Design review: an antibody Fv against the ATPase subunit TsaE from Cytophagales

The surface covered by this binder is built around one long, exposed loop of the target, flanked by neighboring strands and by part of a helix. It offers a positive charge at one edge, a proline and a phenylalanine in the middle, and a greasy patch beside the helix. The target is TsaE, the ATPase subunit of the bacterial machinery that makes the threonylcarbamoyladenosine modification in tRNA; the sequence here may be one domain of it. Structures and outcomes alike are computed, not measured, so whether any of these designs really binds is unknown.

Target sequence: MEQLQIAGYSLSEIAQVAQKICNFAGEMRIWRFEGEMGAGKTTLIQAVVRALGSSDRVQSPTFGLVNQYQDPHTGEPMYHFDFYRLADEAEAYALGCEEYFDSGAYCFVEWAERIPTLLPAQHLHLRLEILDPEHRTIVVQKYE

Starting binder, heavy chain then light chain: VH: DVQLQESGPGLVKPSQSLSLTCSVTGYSVSSEYIINWIRQFPGNKLEWMGYIDYDEYTEYNPSLKNRVSITRDTSKNQFFLKLNSVTAEDTARYYCTRMDDYSEYWGQGTLVTVSA VL: DIVMTQSQKFMSTSVGDRVSITCKASQNVVAQLAWYQQKPGQSPKLLIYSTLLRHTGVPDRFTGSGSGTDFTLTINNMKSEDLADYFCQQLNQAPWTFGAGTKLELK

This is the structural model for those sequences.
């Protein structure tokens, strides 16, 4: 299992971190962001969207279950899911989340624990840990 | 909790500028937010005018882009709407709203009448 | 601009009824659909966001559903305090447009 580890990165380094993750990810389109509340998942997603060439604003806060961004070079959508408030996995199914995951678009997923059967087995797993108030550590693994 | 209150002159003459202040008070754990300006016309139609976020990025309704600007003063936790060259069609109740992670807050709104 | 259509401007109902208010988007809004309630003299209040998630403090008799372009707000066991105007809003693409509203009235 391939792994990328970046320890002690700060907000000022986040663009470089995002680029390293994109290079590591290759063609993987489903990205699971794991970490406690406040670990910086949404901030990292914003940096990744920018690294993929989008000038779209990643909406912060992530108000809502699904947000969409566009890559201006390809016209392809990128989707950002936050399942924190999801009461039942059936709600994600009813919204058609499986179709988004199968679409070939980037899908950045926060709180994937709420959809244990809908998340594709093949995905990029990003685990964020708080090192101190200004620094984070990330471990990135390819699940196959 | 977060509270929002709009303030400004209730009467504005045609061709002048409308200026409103949104004062935000109360406690929020989130430093990442969006402040919207939304107006409601006589007859209840709602129109999104634009937003400013915590990073001062703005987005405006294209129908208003040449007339509208949204700014802030973070030291006072205040947000400002300016609408230029007003007409009677700009008579409405003006609201500011705040979106943060899982919450949305509305002010009570302030009525602005555009009349000679 | 994405046009949000609430085809029913008025709906007559009775206390205890199940009421469904519809909203249609002119294009797919990727579930980014909100419902608001507004009573006379009050600001709009968020009821439902992301098509189906209840905002904090909203009673469970309010449910949202739909997909693609067709969305429904359902009120189960209608109460007299539910008499209000109801608006949908899409948040998929700026400008974040509202429907024209549906007024819920007693028969």
């Amino acid at each position: 299992m391939e792994q990328l580890q970046i320890a002690g990165y700060s907000l000022s380094e986040i663009a470089q971190v995002a680029q390293k993750i994109c290079n590591f990810a290759g063609e993987m389109r489903i990205w699971r962001f794991e970490g406690e509340m406040g670990a910086g998942k949404t901030t990292l997603i914003q940096a990744v969207v920018r690294a993929l060439g989008s000038s779209d604003r990643v909406q912060s806060p992530t108000f809502g279950l699904v947000n969409q961004y566009q890559d201006p070079h390809t016209g392809e959508p990128m989707y950002h899911f936050d399942f924190y408030r999801l009461a039942d996995e059936a709600e994600a199914y009813a919204l058609g989340c499986e179709e988004y995951f199968d679409s070939g678009a980037y899908c950045f997923v926060e709180w994937a624990e709420r959809i244990p059967t809908l998340l594709p087995a093949q995905h990029l797993h990003l685990r964020l840990e708080i090192l101190d108030p200004e620094h984070r550590t990330i471990v990135v693994q390819k699940y196959e | 909790d977060v509270q929002l209150q709009e303030s400004g002159p209730g009467l504005v003459k045609p061709s002048q500028s409308l200026s409103l202040t949104c004062s935000v008070t109360g406690y929020s754990v989130s430093s990442e937010y969006i402040i919207n300006w939304i107006r409601q016309f006589p007859g209840n139609k709602l129109e999104w005018m634009g937003y400013i976020d915590y990073d001062e990025y703005t987005e405006y309704n294209p129908s208003l882009k040449n007339r509208v600007s949204i700014t802030r003063d973070t030291s006072k936790n205040q947000f400002f709407l300016k609408l230029n060259s007003v007409t009677a069609e700009d008579t409405a109740r003006y609201y500011c709203t705040r979106m943060d992670d899982y919450s949305e807050y509305w002010g009570q709104g302030t009525l602005v009448t555009v009349s000679a | 601009d994405i046009v949000m259509t609430q085809s029913q401007k008025f709906m007559s109902t009775s206390v205890g009824d199940r009421v469904s208010i519809t909203c249609k988007a002119s294009q797919n809004v990727v579930a980014q659909l909100a419902w608001y309630q507004q009573k006379p003299g009050q600001s709009p209040k968020l009821l439902i966001y992301s098509t189906l998630l209840r905002h904090t403090g909203v009673p469970d008799r309010f449910t949202g559903s739909g997909s693609g372009t067709d969305f429904t707000l359902t009120i189960n066991n209608m109460k007299s305090e539910d008499l209000a105007d109801y608006f949908c809003q899409q948040l998929n693409q700026a400008p974040w447009t509202f429907g024209a509203g549906t007024k819920l009235e007693l028969k």

Residues are numbered sequentially along each chain, not by an antibody scheme. Binder residues carry the prefix H: or L:, and target residues carry none. In the starting model, H:Asp53 and H:Asp55 form salt bridges with Arg57. The third heavy-chain loop (CDR-H3) runs over Pro61 and Phe63 toward Asp82, Tyr84 and Arg85. The light chain covers Val66, Tyr79, Glu91, Leu95 and Tyr100, and also reaches Phe63. Each design below is compared with the parent sequence, meaning the best one so far.

The first design is H:D55E/H:D101R/H:Y102F. H:Asp55, in CDR-H2, holds its salt bridge with Arg57. In CDR-H3, H:Asp101 lies against Pro61, while H:Tyr102 hydrogen-bonds to Asp82 and rests on Asp82, Tyr84 and Arg85. With these three changes, the predicted affinity of the binder for the target stays about where it was, and the parent sequence is kept. H:Glu55 preserves the salt bridge. H:Arg101 forms new ones with Asp82 and Glu110 and a hydrogen bond to Ser60, but H:Phe102 touches only Tyr84, and the whole pose shifts. The new charge pairs may roughly offset the contacts lost elsewhere.

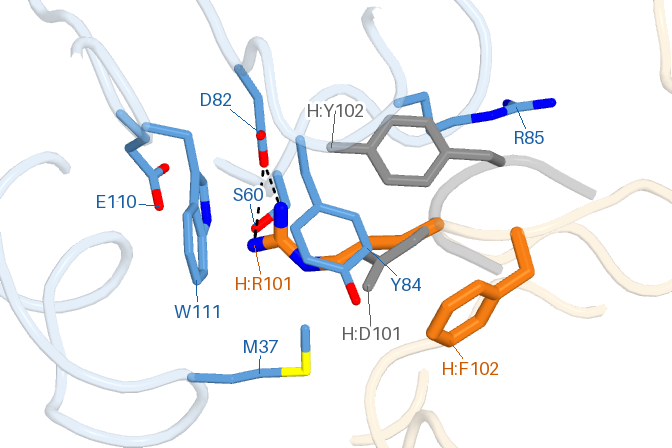
H:D101R/H:Y102F, with the old binder laid onto the new pose: old side chains gray, new ones orange, and the target's Met37, Ser60, Asp82, Tyr84, Arg85, Glu110 and Trp111 blue. These views use one predicted model apiece and draw its polar contacts as dashes; the text follows the consensus of the predictions, so the two can differ.

The next design is H:E104I/L:A94V. H:Glu104, in CDR-H3, lies against Phe63; L:Ala94, in CDR-L3, has no steady contact with the target. Relative to the parent sequence, the pair is predicted to favor complex formation, and it becomes the new parent. H:Ile104 still covers Phe63, L:Leu91 now joins it there, and the backbones of H:Asp101 and Gly64 hydrogen-bond. L:Val94 stays out of steady contact. A nonpolar side chain probably suits an aromatic ring better than an acid does, though the two changes were not tested apart.

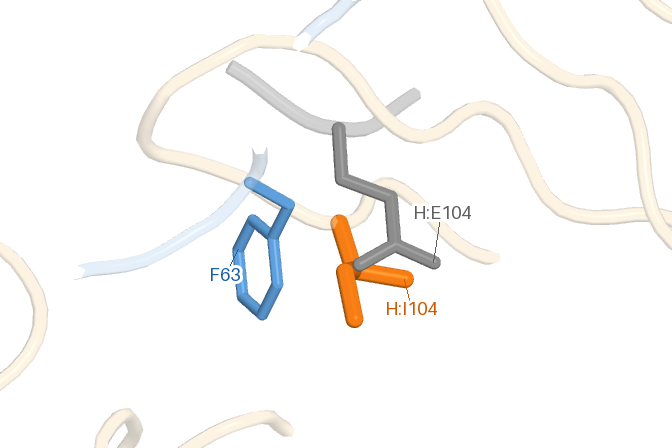
H:E104I beside the target's Phe63.

Then comes H:V29S/H:I104L/L:T51V. H:Val29, in CDR-H1, has no steady target contact, H:Ile104 covers Phe63, and L:Thr51, in CDR-L2, lies against Leu95. Our model estimates that this combination improves binding, and all three changes are carried forward. H:Leu104 and L:Val51 keep the same neighbors as the residues they replace, H:Ser29 remains without a steady contact, and L:Leu53 regains Arg85. Losing a hydroxyl next to Leu95 may help, but the contacts change too little to explain the gain.

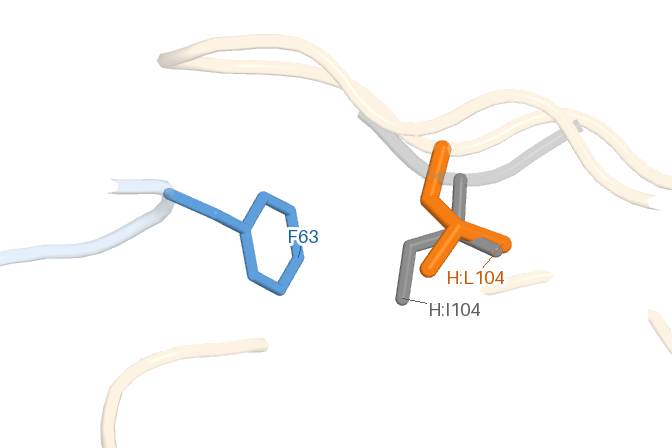
H:I104L beside the target's Phe63.

H:S30T/H:M99L/H:D101P follows. H:Ser30 makes no steady contact and H:Met99 lies against Phe63. H:Asp101 does more in this parent than it did at the start: it touches Pro61, hydrogen-bonds to both the side chain and the backbone of Thr62, and pairs backbone to backbone with Gly64. With these changes, the predicted affinity for the target falls a long way, and the parent sequence stands. H:Leu99 still covers Phe63, but H:Pro101 keeps only a backbone hydrogen bond to Thr62 and a contact with Ser60. The heavy chain also loses contacts with Ser60 and Pro61 from H:Glu32, H:Ile34 and H:Tyr54. Proline's side chain cannot replace aspartate's hydrogen bonds, which probably contributes.

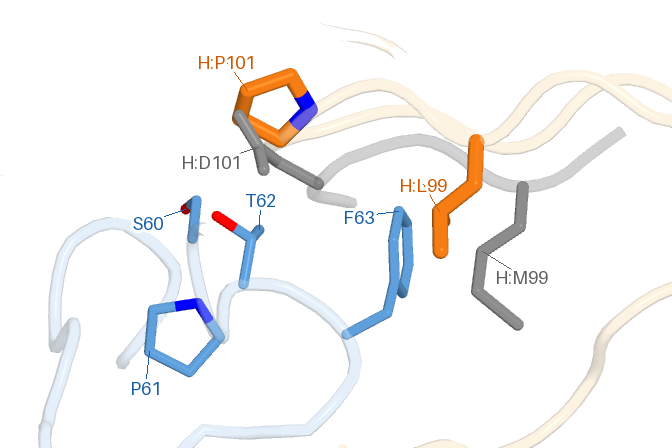
H:M99L/H:D101P near the target's Ser60, Pro61, Thr62 and Phe63.

In H:E32K/H:D100S/L:V30S, H:Glu32 of CDR-H1 starts with a hydrogen bond to Ser60, and H:Asp100 of CDR-H3 has only a light brush with Pro61 and Phe63. L:Val30, in CDR-L1, is well surrounded by Val66, Gln68, Tyr79 and Tyr100. Relative to the parent sequence, this design is predicted to leave complex formation about as it was, so nothing is carried forward. H:Lys32 makes only glancing contacts, H:Ser100 sits much as the aspartate did, and L:Ser30 trades its packing for a hydrogen bond to Gln68. That new bond may compensate for some of the lost nonpolar contact.

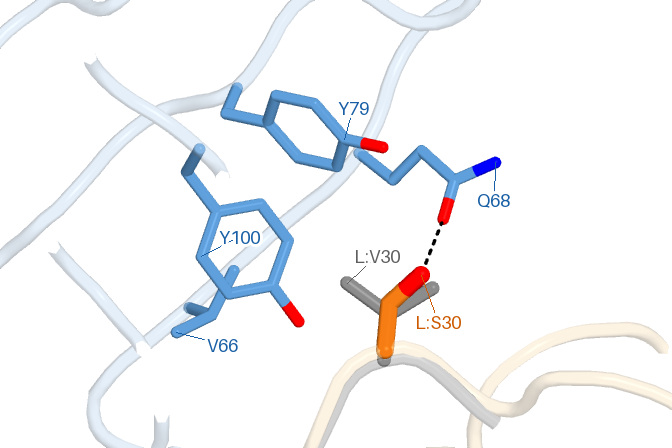
L:V30S near the target's Val66, Gln68, Tyr79 and Tyr100.

L:V30R changes the same light-chain position by itself, replacing the valine that nestles among Val66, Gln68, Tyr79 and Tyr100. Our model estimates that it greatly weakens binding, and the parent sequence is retained. The model does not settle on a trustworthy placement, so no new contacts can be read from it. A long, charged side chain is probably a poor fit where valine and small serine can be accommodated.

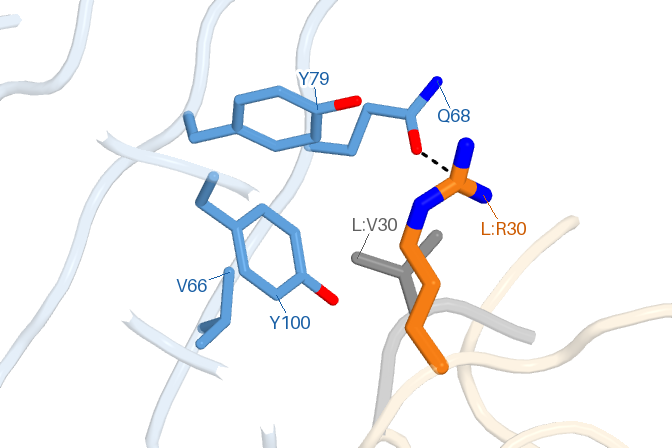
L:V30R near the target's Val66, Gln68, Tyr79 and Tyr100.

H:E32Q/H:M99W/L:L91N touches three loops. H:Glu32 hydrogen-bonds to Ser60, while H:Met99 and L:Leu91, the latter in CDR-L3, both lie against Phe63. With this combination, the predicted affinity drops sharply, and the parent sequence remains. H:Trp99 still meets Phe63, but H:Gln32 and L:Asn91 have no steady contact, and H:Ile34 and H:Tyr54 lose theirs with Gln59, Pro61 and Ser60. Polar asparagine is a weak substitute for leucine beside an aromatic ring, though the share of each change is unknown.

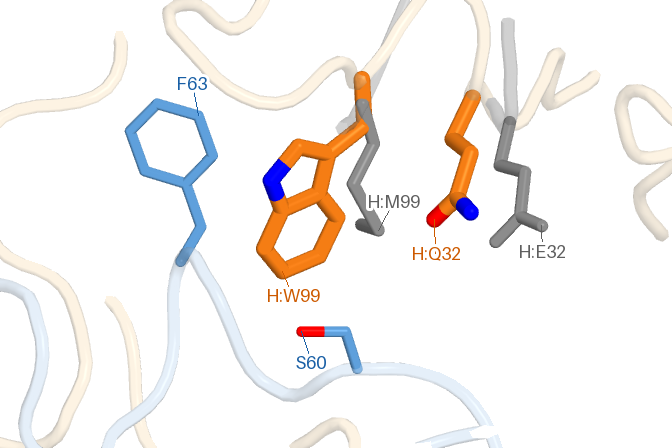
H:E32Q/H:M99W near the target's Ser60 and Phe63.

Next is H:D53S/H:S103Y/L:A31T. H:Asp53 holds a salt bridge with Arg57, H:Ser103 grazes Phe63, and L:Ala31 sits close to Val66, Leu95 and Tyr100. Relative to the parent sequence, the design is predicted to disfavor complex formation strongly, and it is set aside. Its modelled pose is too uncertain to interpret. Serine carries no charge to pair with Arg57, which is one plausible cause; the added bulk at the other two positions is another.

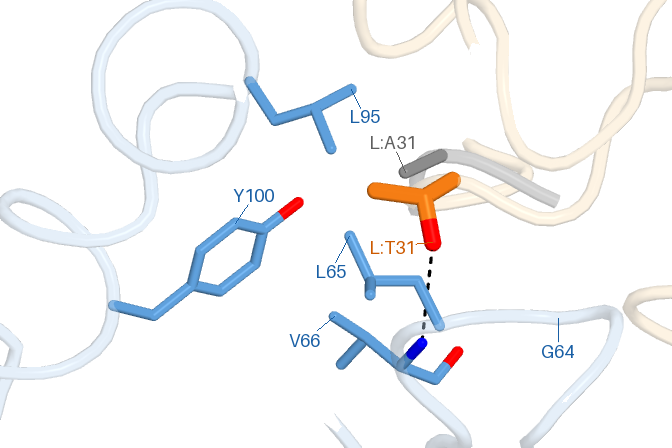
L:A31T near the target's Gly64, Leu65, Val66, Leu95 and Tyr100.

H:D101F stands alone. H:Asp101 touches Pro61, hydrogen-bonds to Thr62 through side chain and backbone atoms of that residue, and pairs with the backbone of Gly64. Our model estimates a large loss of binding, so the aspartate stays. H:Phe101 keeps Pro61 but none of those hydrogen bonds, and H:Tyr102 moves onto Met37. Phenylalanine's side chain cannot hydrogen-bond as aspartate's does. The arginine tried earlier at this position had charge partners of its own, and it replaced an aspartate that was then touching only Pro61.

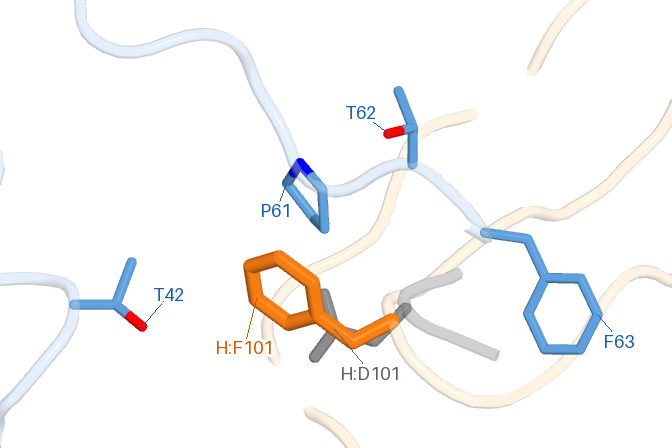
H:D101F near the target's Thr42, Pro61, Thr62 and Phe63.

H:D55N/L:V30I/L:A31P combines the Arg57 salt bridge of H:Asp55, the valine among Val66, Gln68, Tyr79 and Tyr100, and the alanine beside Val66, Leu95 and Tyr100. With these changes, the predicted affinity falls by a wide margin, and the parent sequence holds. H:Asn55 has no steady contact. L:Ile30 keeps only a backbone hydrogen bond to Tyr100, L:Pro31 rests on Val66 and Leu95, and the pose shifts. Neutral asparagine cannot form the salt bridge, a likely part of the loss.

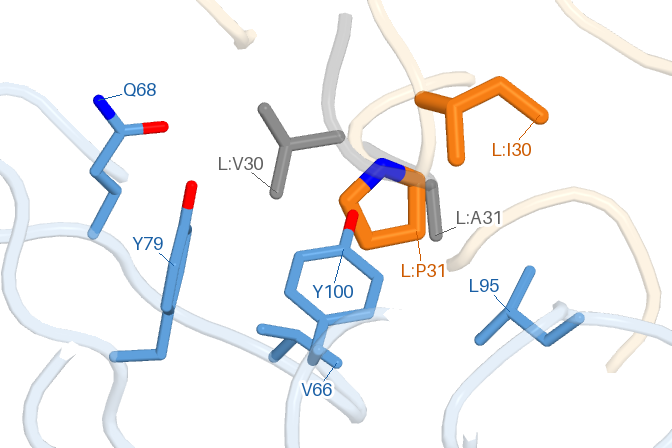
L:V30I/L:A31P near the target's Val66, Gln68, Tyr79, Leu95 and Tyr100.

H:D55M/L:Y49K again replaces the aspartate paired with Arg57, this time together with L:Tyr49, a framework residue that lies against Phe63 and Gly64. Relative to the parent sequence, the pair is predicted to disfavor complex formation strongly, and neither change is kept. H:Met55 finds no steady contact. L:Lys49 still touches Phe63 but brings its positive charge close to Arg85. Losing one favorable charge pair while adding a repulsive one would fit this result.

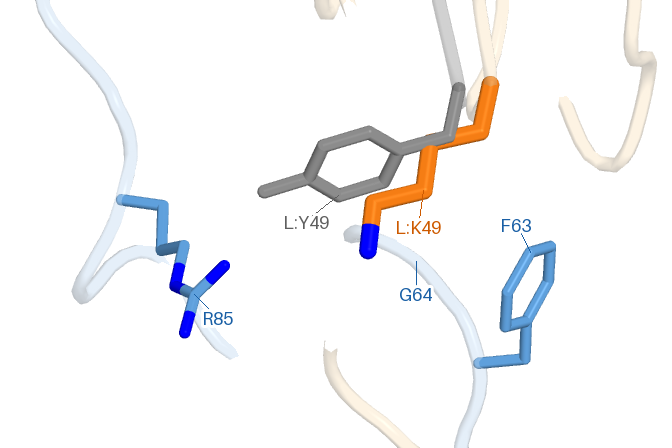
L:Y49K near the target's Phe63, Gly64 and Arg85.

H:D55L/H:S103T puts leucine at the Arg57 salt-bridge position and threonine where H:Ser103 grazes Phe63. Our model estimates that binding is diminished, a plain loss rather than a large one, and the parent sequence is kept. H:Leu55 only skims Leu11 and Gln46, while H:Thr103 behaves like the serine. The salt bridge from H:Asp53 disappears as well, and H:Glu32 swaps Ser60 for Thr43. Leucine has no charge to offer Arg57, which probably matters here.

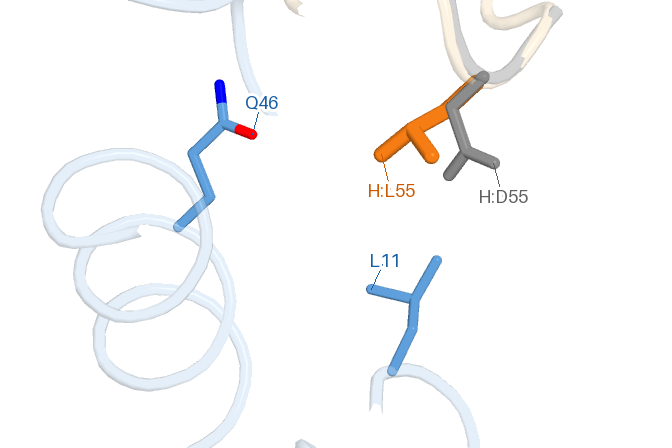
H:D55L, with the old binder laid onto the new pose, near the target's Leu11 and Gln46.

H:D100Y is a single change in CDR-H3, where H:Asp100 lightly meets Pro61 and Phe63. With it, the predicted affinity falls steeply, and the aspartate is retained. H:Tyr100 makes no steady contact, and H:Glu32 and H:Ile34 lose theirs with Ser60, Gln59 and Pro61. The large ring may push neighboring residues away; small serine at this position came without a predicted loss.

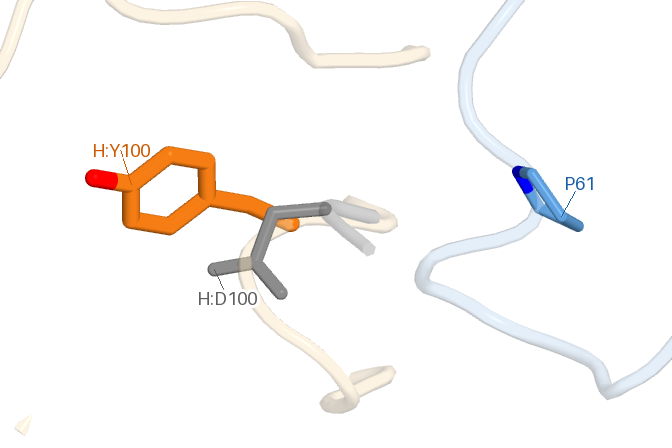
H:D100Y near the target's Pro61.

H:Y102W, also a single change, replaces the tyrosine that hydrogen-bonds to Asp82 and lies over Asp82, Tyr84 and Arg85. Relative to the parent sequence, it is predicted to favor complex formation, and it becomes the new parent. H:Trp102 has no hydrogen bond to Asp82, but it covers Gly64 and Leu65 as well as the three earlier neighbors. H:Glu32 loses Ser60 and H:Ile34 loses Gln59. The wider aromatic surface likely outweighs those losses.

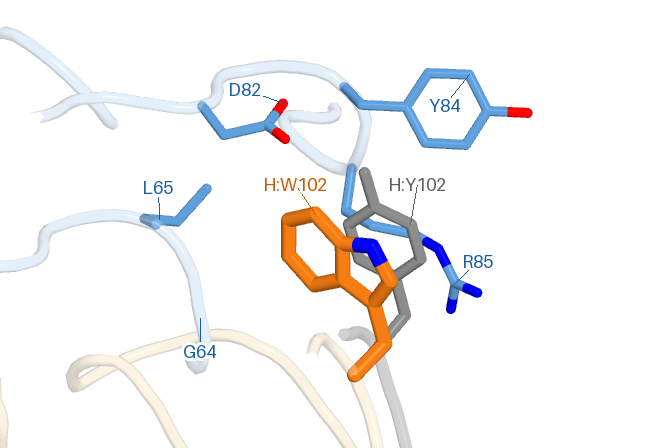
H:Y102W near the target's Gly64, Leu65, Asp82, Tyr84 and Arg85.

H:Y33I/L:S50Y is built on that tryptophan. H:Tyr33, in CDR-H1, comes close to Pro61, and L:Ser50, in CDR-L2, rests on Leu65 and hydrogen-bonds to its backbone. Our model estimates a large loss of binding, and the parent sequence stays. No reliable pose emerges. Tyrosine is far bulkier than serine and may not fit against Leu65, but the isoleucine could share the blame.

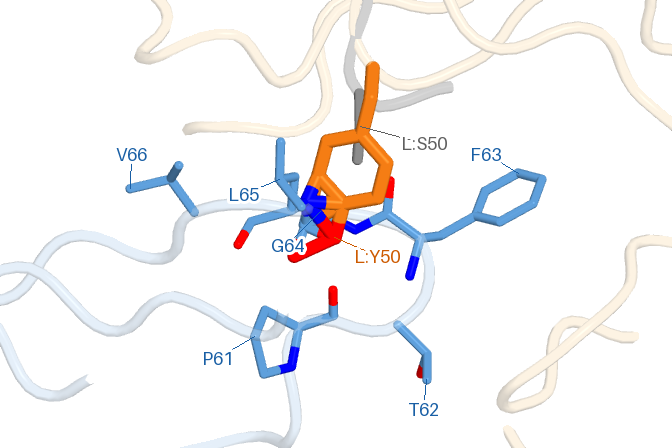
L:S50Y near the target's Pro61, Thr62, Phe63, Gly64, Leu65 and Val66.

H:L104F/L:N28Q returns to the leucine covering Phe63 and adds a change at L:Asn28, in CDR-L1, which hydrogen-bonds to Tyr100. With both in place, the predicted affinity falls heavily, and neither is adopted. The placement is again too unsure to read. Phenylalanine may be too bulky where leucine and isoleucine fit, although the longer glutamine could also be at fault.

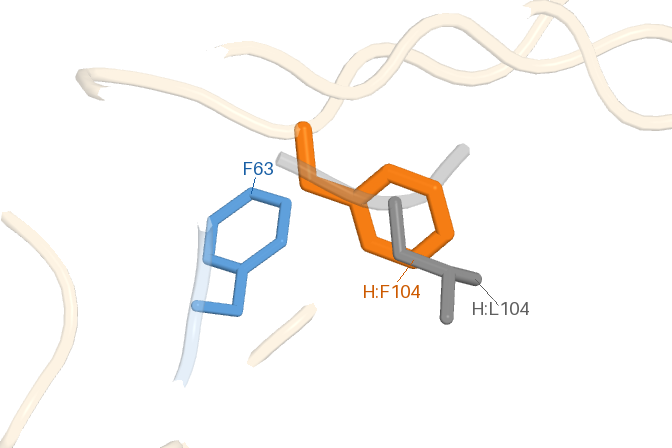
H:L104F beside the target's Phe63.

H:Y51R/H:D53S/L:L52V changes two CDR-H2 residues, H:Tyr51 near Gln59 and H:Asp53 in its salt bridge with Arg57, along with L:Leu52, which lies against Glu91 and Leu95. Relative to the parent sequence, the trio is predicted to disfavor complex formation strongly, and the parent is unchanged. H:Arg51 makes no steady contact, H:Ser53 merely nears Arg57, and L:Val52 keeps Glu91 but not Leu95. H:Asp101 also loses its hydrogen bonds to Thr62 and Gly64. The missing charge at position 53 is a likely contributor, but not an isolated one.

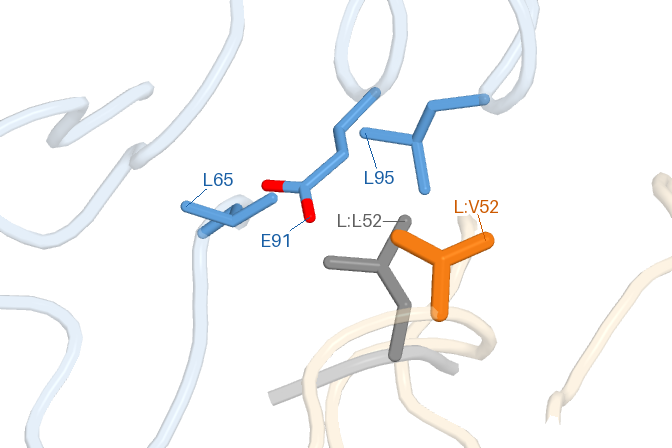
L:L52V near the target's Leu65, Glu91 and Leu95.

The best design overall is therefore the one that gained H:Y102W. It differs from the start by H:V29S/H:Y102W/H:E104L/L:T51V/L:A94V, and its predicted binding is far better than that of the starting sequence.

Final binder, heavy chain then light chain: VH: DVQLQESGPGLVKPSQSLSLTCSVTGYSSSSEYIINWIRQFPGNKLEWMGYIDYDEYTEYNPSLKNRVSITRDTSKNQFFLKLNSVTAEDTARYYCTRMDDWSLYWGQGTLVTVSA VL: DIVMTQSQKFMSTSVGDRVSITCKASQNVVAQLAWYQQKPGQSPKLLIYSVLLRHTGVPDRFTGSGSGTDFTLTINNMKSEDLADYFCQQLNQVPWTFGAGTKLELK

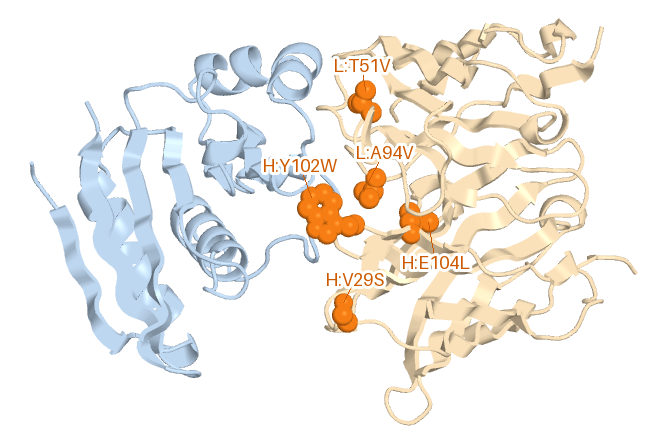
The whole final complex, target pale blue and binder pale orange, with the side chains that differ from the start shown as orange spheres.

What does this target want from a binder? At Arg57, the predictions favor negative charge from H:53 and H:55. Glutamate at H:55 keeps the salt bridge, while every design with a neutral residue at either position is predicted to be worse, always in company with other changes. Around Phe63, they favor nonpolar side chains: leucine at H:104, methionine at H:99 and leucine at L:91. Avoid assuming that more bulk helps there, since the designs with H:M99W and H:L104F both fell, though neither change was tested alone.

At H:101, keep the aspartate that bonds to Thr62 and Gly64; phenylalanine there is costly by itself. At H:102, a broad aromatic is favored, with tryptophan ahead of tyrosine over Leu65, Tyr84 and Arg85. H:100 should stay small, as tyrosine alone is predicted to hurt. On the light chain, L:30 calls for a compact residue and arginine is to be avoided, while L:51 and L:52 suit nonpolar side chains facing Leu95. A small residue at L:50 and an uncharged one at L:49 look prudent, but the evidence for both comes from combined changes. The hydrogen bond from H:Glu32 to Ser60 seems dispensable, because the final design does without it.